Designing a minibinder against a helix-turn-helix protein from Murimonas intestini

The site on this helix-turn-helix protein from Murimonas intestini posed a problem of mixed chemistry. Its largely helical surface set charged side chains beside histidines, amides and small nonpolar patches, so a binder had to cover the nonpolar parts without stranding the polar groups.

Target sequence: MKTKKVYLYTEKELRAYMHPTRQKILHYLSLAPDGMTAKQLADRLAITPSSAGHHLSTLESIGMVKMIRTEKIHGLTAKYYKEVQATVSLKDTVPAAQEIKNAMLQNLINDIYSRWNQAAIKIESEGREPAASDGNLLTGIIYLTPEEAEEMGNRLLDFFERHEQPKEGCLPYEYALIAYNTKILEK

Starting binder, 88 residues: SEEEKYAGEEFSNEEIIQVLEEAVKILKEEGDLEKAKKELKKILAYAKKNNTQYGSKAIQIYVAIEEPGADVNEVIQEVEELIEIVKQ

Here is the predicted structure of the unmutated complex.
Amino acid sequence: MKTKKVYLYTEKELRAYMHPTRQKILHYLSLAPDGMTAKQLADRLAITPSSAGHHLSTLESIGMVKMIRTEKIHGLTAKYYKEVQATVSLKDTVPAAQEIKNAMLQNLINDIYSRWNQAAIKIESEGREPAASDGNLLTGIIYLTPEEAEEMGNRLLDFFERHEQPKEGCLPYEYALIAYNTKILEK
Amino acid sequence: SEEEKYAGEEFSNEEIIQVLEEAVKILKEEGDLEKAKKELKKILAYAKKNNTQYGSKAIQIYVAIEEPGADVNEVIQEVEELIEIVKQ
Repeated sequence: MKTKKVYLYTEKELRAYMHPTRQKILHYLSLAPDGMTAKQLADRLAITPSSAGHHLSTLESIGMVKMIRTEKIHGLTAKYYKEVQATVSLKDTVPAAQEIKNAMLQNLINDIYSRWNQAAIKIESEGREPAASDGNLLTGIIYLTPEEAEEMGNRLLDFFERHEQPKEGCLPYEYALIAYNTKILEK
Repeated sequence: SEEEKYAGEEFSNEEIIQVLEEAVKILKEEGDLEKAKKELKKILAYAKKNNTQYGSKAIQIYVAIEEPGADVNEVIQEVEELIEIVKQ
């Protein structure tokens, strides 16, 4: 299993990552198998190519995107960027950045839920029967030994890694998962 | 600090929208990021305390405004999105 990690330690790095335009860029890149140019991102975001290029440079400086190829388009060299497929680690973030860290994590979850909610509303507005393959929101309590909890995490990571590359006939699914030992809250 | 001036104030969603719309007006008419930031500070303490959905978004927008070289049009887009969230 090749789980890459990007570490964000400082408030400056967290601010660079959590910037709303850069979060939208990361999202668009994650859904573009061949990557995107600054011009293509600028068009999607309704910003200038210069601004999109600055955002890409900032994301590259913290290890979140990389240039994957170049191409001549109308005699000009276009640079294609892709998100670095990695787990973002916040474990060593400085304590002074805790408010920013908390806001960042909350926004990541809120954005995923908001996009799912819009998809669910659209399905309902179409008047069709929802299919299992449309997506689901799952909640509940399960009872695991510590060993079973670790095994669940490993199996999920294995599954995600095996499916993280685009393939013919496959559709992109966005996910978030939170599972934790509720007894931690008791002491 | 200016955020502490507004600590403890309560805001209705309508009042939050009014502050956000004033920030958009400042940005569109004057392009004044510092003045818009001062408007957002009026509700920041309340938003952080009382609503995880638009509170965390307000903090995110504040990060964008404080970044050197912030783009006025990008900030406008984000504040307008927050207005729509509060209206829901």

Structures and outcomes alike were computed, with every effect on binding judged from a model's assessment of the interface rather than measured. Each variant was made from, and compared with, the best design so far, called the incumbent. All substitutions were in the binder, which initially met the target mainly through its fourth and fifth helices and the loop between them.

1. The first variant changed glutamine 53 to serine, alanine 64 to tyrosine and glutamate 78 to glutamine. Gln53 had grazed target Asn110, Ala64 had rested on target His19 and Pro20, and Glu78 had met that proline while pairing with target Lys24. Predicted affinity fell sharply, and no reliable binding mode emerged. Tyrosine may have been too bulky for the alanine's place, but no substitution could be blamed individually.

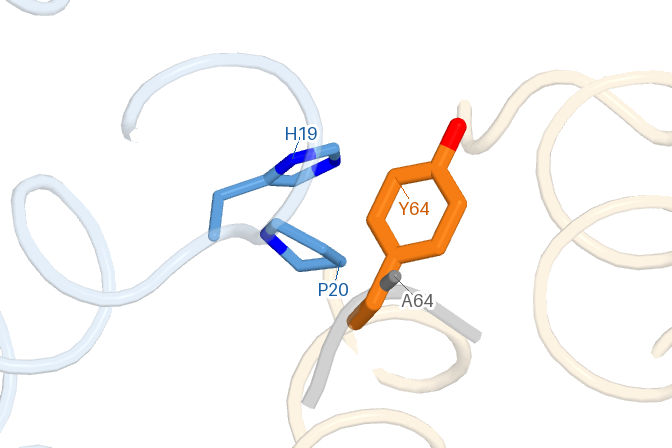
Alanine 64 to tyrosine beside target His19 and Pro20, with the old side chain gray, the new one orange and target residues blue. Throughout, dashed lines are the polar contacts of just the one model drawn; a bond that most other predictions lack is treated as absent in the text.

2. Glutamate 67 to alanine altered a loop residue that had formed a salt bridge with target Arg22. The variant scored far below the incumbent and could not be placed on the target with confidence. A methyl group cannot pair with arginine, so the acid probably helped anchor the loop.

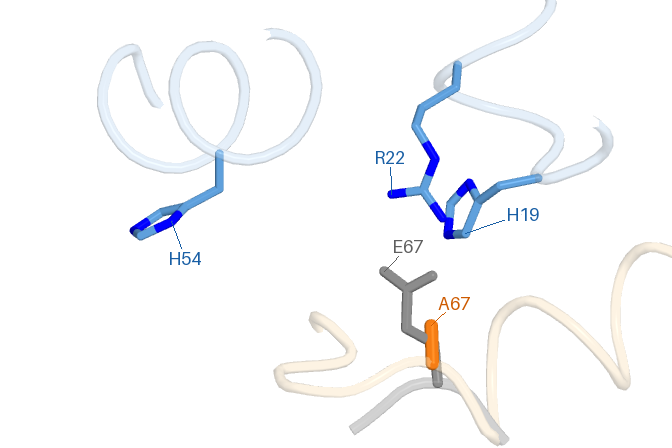
Glutamate 67 to alanine, with target His19, Arg22 and His54.

3. Leucine 44 to lysine and threonine 52 to serine, at positions without steady target contact, accompanied glutamate 67 to aspartate, at the partner of target Arg22. Predicted affinity increased, and this variant became the incumbent. Asp67 kept the salt bridge and, like binder Val63, now lay against target His19, while Lys44 and Ser52 made no lasting contact. The shorter acid may have seated the loop more snugly, although its contribution was not isolated.

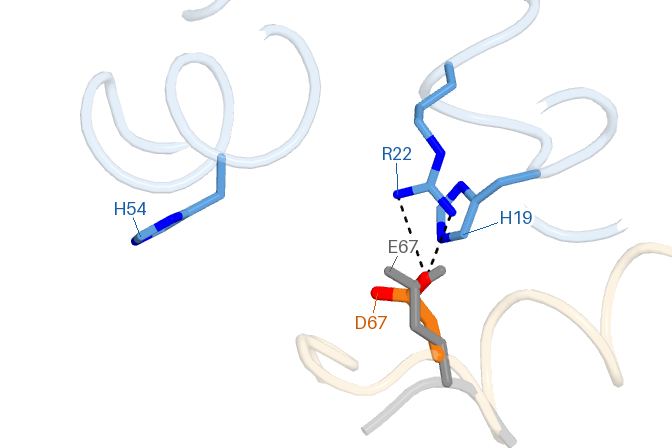
Glutamate 67 to aspartate, with target His19, Arg22 and His54.

4. This variant combined serine 56 to leucine, aspartate 71 to glutamate and glutamate 74 to aspartate. Ser56 had nestled against target Ala103 and Gln106 and hydrogen-bonded to Asn107, whereas Asp71 had only brushed target Ser51. Glu74 had lain on target Ile47 and hydrogen-bonded to Thr21 and His55. The combination was predicted to be strongly deleterious, leaving no dependable model of the complex. Leucine could have crowded the serine's niche, or Asp74 could have fallen short of its partners.

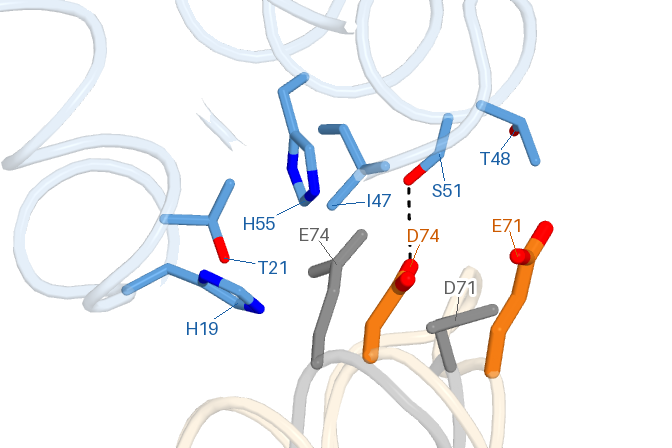
Glutamate 74 to aspartate and aspartate 71 to glutamate, with target residues including Thr21, Ile47, Ser51 and His55.

5. Glutamine 53 to tyrosine put an aromatic ring where the binder had grazed target Asn110. The substitution was predicted to be neutral and was not kept. Tyr53 leaned on Asn110 and hydrogen-bonded to target Asp111. Binder Lys57 paired with Asp111 but lost its backbone hydrogen bond to target Asn107, and binder Glu74 gained a hydrogen bond to target Ser51. The added polar contacts may have done little more than replace bonds to water.

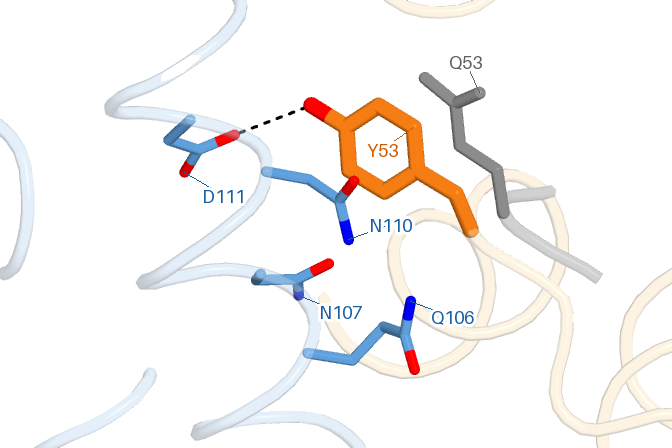
Glutamine 53 to tyrosine, with target Gln106, Asn107, Asn110 and Asp111.

6. Lysine 57 to arginine came with glutamate 78 to glutamine and glutamate 81 to arginine. Lys57 had made a backbone hydrogen bond to target Asn107, and both glutamates had paired with target Lys24. Predicted affinity decreased. Arg57 lay on Asn107 and paired with target Asp111, but Gln78 kept only its contact with target Pro20, and Arg81 brought positive charge close to Lys24. Turning attraction into repulsion there was a plausible cause, though binder Ser56 also lost a hydrogen bond to Asn107.

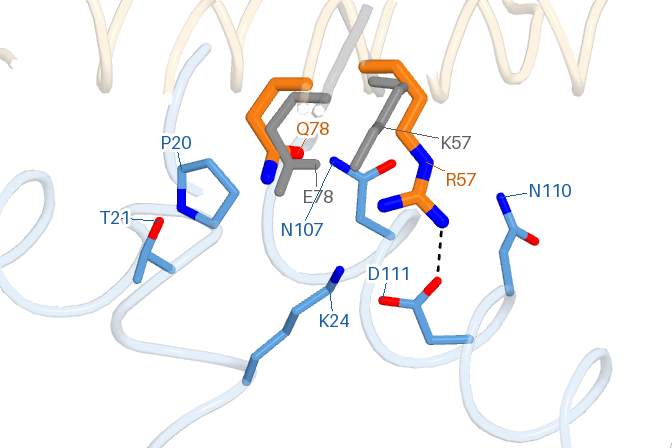
Glutamate 78 to glutamine and lysine 57 to arginine, with target residues including Pro20, Lys24, Asn107 and Asp111.

7. The substitutions here were lysine 48 to asparagine, aspartate 67 to histidine and glutamine 77 to tryptophan. Lys48 had paired with target Glu99, Asp67 had engaged target His19 and Arg22, and Gln77 had hydrogen-bonded to the target backbone at Leu45 and Ala46. Predicted affinity dropped steeply, and the binder's placement became uncertain. Losing the acid at 67 fitted variant 2, but the other substitutions also removed polar partners and could have contributed.

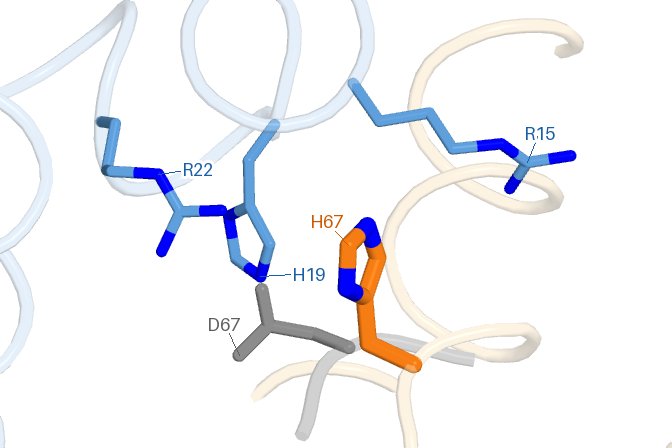
Aspartate 67 to histidine, laid onto the earlier design's pose, with target Arg15, His19 and Arg22.

8. Lysine 41 to methionine replaced a third-helix residue that had no steady contact with the target. Predicted affinity was essentially unchanged, and the incumbent stayed. Met41 was equally uninvolved, suggesting that the charge here mattered little to the interface.

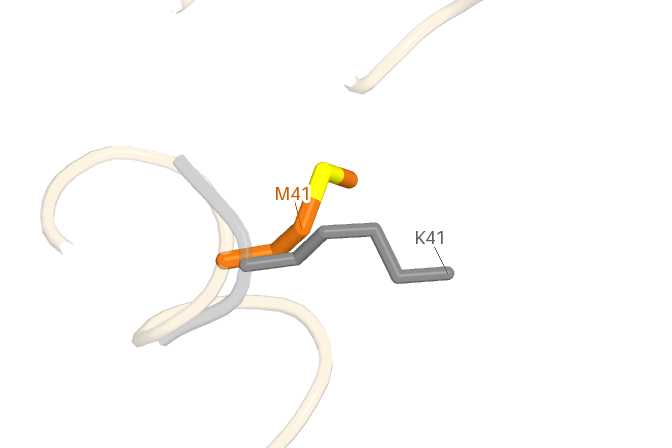
Lysine 41 to methionine, with no target residue close enough to be drawn.

9. Aspartate 67 to alanine and glutamate 81 to isoleucine replaced the salt-bridge partners of target Arg22 and Lys24, respectively. The variant scored below the incumbent. Ala67 only skimmed target His19, Ile81 scarcely reached Lys24, and binder Ser56 lost a hydrogen bond to target Asn107. The missing charge pairs were the likely cause, although alanine at 67 was compatible with a defined complex here, unlike in variant 2.

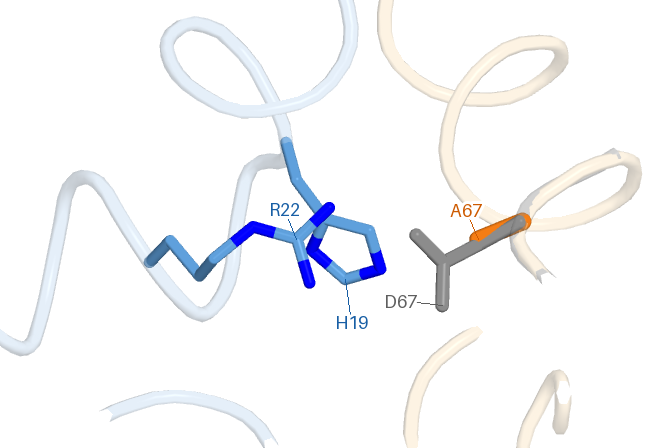
Aspartate 67 to alanine, with target His19 and Arg22.

10. Alanine 58 to leucine enlarged a fourth-helix residue that made no persistent target contact. Predicted affinity rose, making this the new incumbent. Leu58 also stayed off the target, and the only new encounter, binder Glu3 near the like-charged target Glu99, did not explain the gain. Leucine may have steadied the helix through packing within the binder.

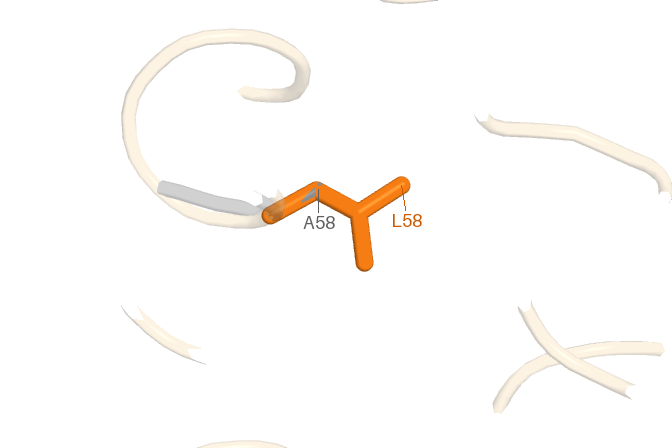
Alanine 58 to leucine, with no target residue near enough to be drawn.

11. Lysine 57 to serine shortened a residue that, in this incumbent, lightly touched target Pro20 and Asn107. The substitution was predicted to be deleterious. Ser57 retained only a glancing contact with Asn107, a difference too small to explain much. Serine's weaker helix preference, or the loss of positive charge near target Asp111, may have mattered.

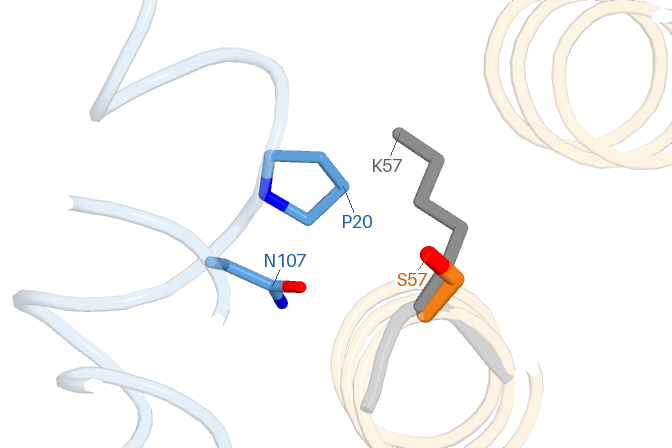
Lysine 57 to serine, with target Pro20 and Asn107.

12. Glutamine 53 to tyrosine returned, now alongside Leu58, with the glutamine still grazing target Asn110. The variant scored level with the incumbent and was set aside. Tyr53 again covered Asn110 and hydrogen-bonded to target Asp111, which also paired with binder Lys57. As in variant 5, extra contacts at this edge seemed to add little.

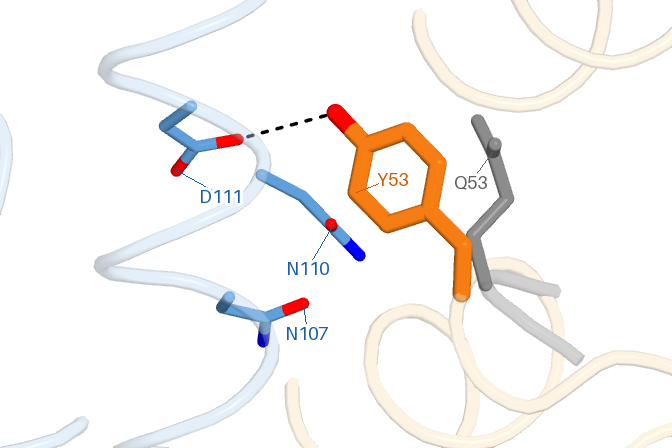
Glutamine 53 to tyrosine, with target Asn107, Asn110 and Asp111.

13. Lysine 48 to glutamate was joined by serine 56 to threonine. Lys48 had paired with target Glu99, while Ser56 had sat against target Ala103 and Gln106 with a backbone hydrogen bond to Asn107. Predicted affinity fell. Thr56 preserved those contacts and added a hydrogen bond to Asn107, whereas Glu48 faced the like charge of Glu99. The charge reversal was therefore the likelier cause, though it was not tested alone.

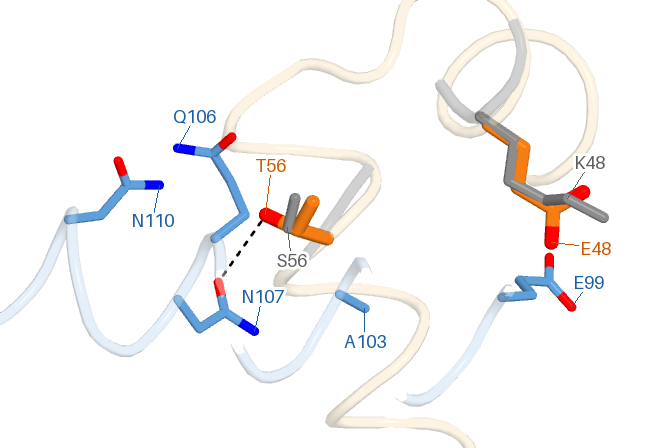
Serine 56 to threonine and lysine 48 to glutamate, with target residues including Glu99, Ala103, Gln106 and Asn107.

14. Glutamate 78 to leucine placed a nonpolar side chain where the acid had touched target Pro20 and paired with Lys24. This variant scored far below the incumbent. Leu78 still met Pro20, but the salt bridge vanished. Binder Gln60 lost its packing on target Met18, as did binder Glu74 on target Thr21, while binder Lys57 gained contacts with target Asn107 and Asp111. Beyond removing a charge, the branched side chain may have disturbed how the binder sat.

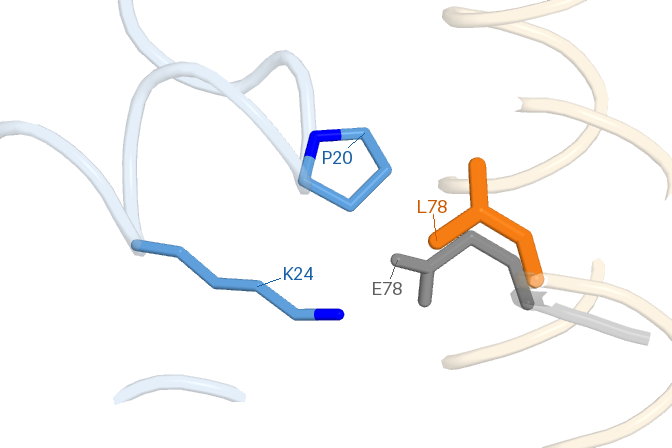
Glutamate 78 to leucine, with target Pro20 and Lys24.

15. Alanine 47 to leucine, at a position without steady target contact, came with glutamate 78 to proline, at the residue contacting target Pro20 and Lys24. The pair was predicted to be beneficial and was adopted. Pro78 rested on Pro20 without a salt bridge, and Leu47 stayed off the target. Binder Gln77 gained a hydrogen bond to the backbone of target Leu45, and binder Glu3 no longer approached target Glu99. The acid at 78 was thus dispensable in this setting. Compact proline may have fitted where leucine had not, but Leu47 could also have supplied the gain from within the binder.

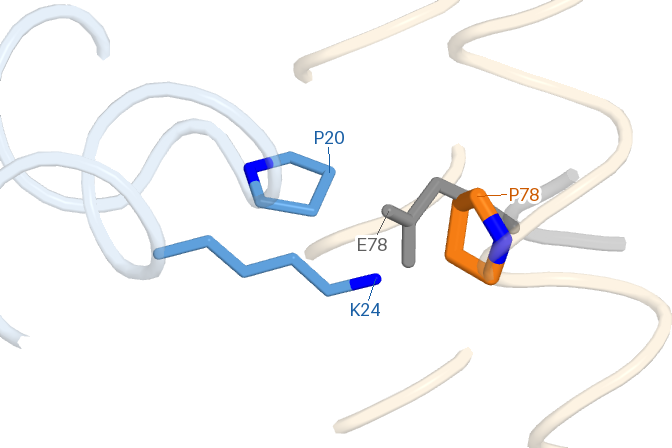
Glutamate 78 to proline, with target Pro20 and Lys24.

Variant 15 was the best design overall, with a confidently modelled interface and predicted affinity far above the start. It carried Lys44, Leu47, Ser52, Leu58, Asp67 and Pro78.

Final binder: SEEEKYAGEEFSNEEIIQVLEEAVKILKEEGDLEKAKKELKKIKAYLKKNNSQYGSKLIQIYVAIEDPGADVNEVIQPVEELIEIVKQ

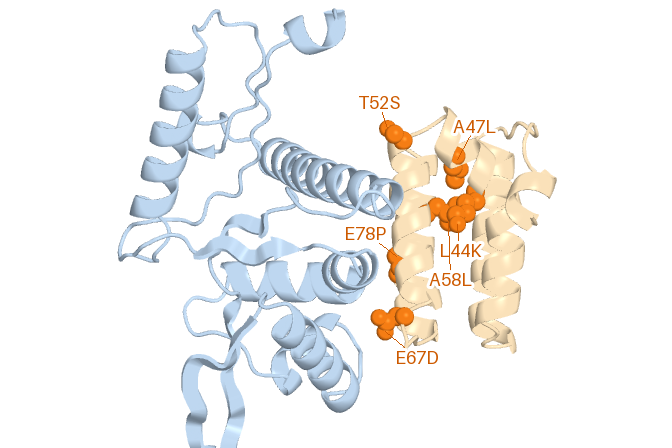
The whole final complex, with the target pale blue, the binder pale orange and side chains that differ from the start shown as orange spheres.

The predictions favored a binder that fitted closely around target Met18, His19 and Pro20, using Gln60, Val63, a small Ala64 and Pro78. Binder Ser56 and Ile59 covered target Ala103, while binder Glu74 reached target Thr21 and His55 and binder Gln77 bonded to the target backbone. Several of these residues were never varied alone, so their roles rested on modelled contacts.

Around that center, the predictions favored complementary charges: an acid at binder position 67 for target Arg22, Glu81 for target Lys24 and Lys48 for target Glu99, with the untested Glu66 meeting target Arg15. They also favored keeping Lys57 and placing leucine at 58, off the interface. They argued against removing the acid at 67, putting leucine at 78 or serine at 57 and, less certainly, adding bulk at 56 or 64 or setting like charges against target Lys24 or Glu99.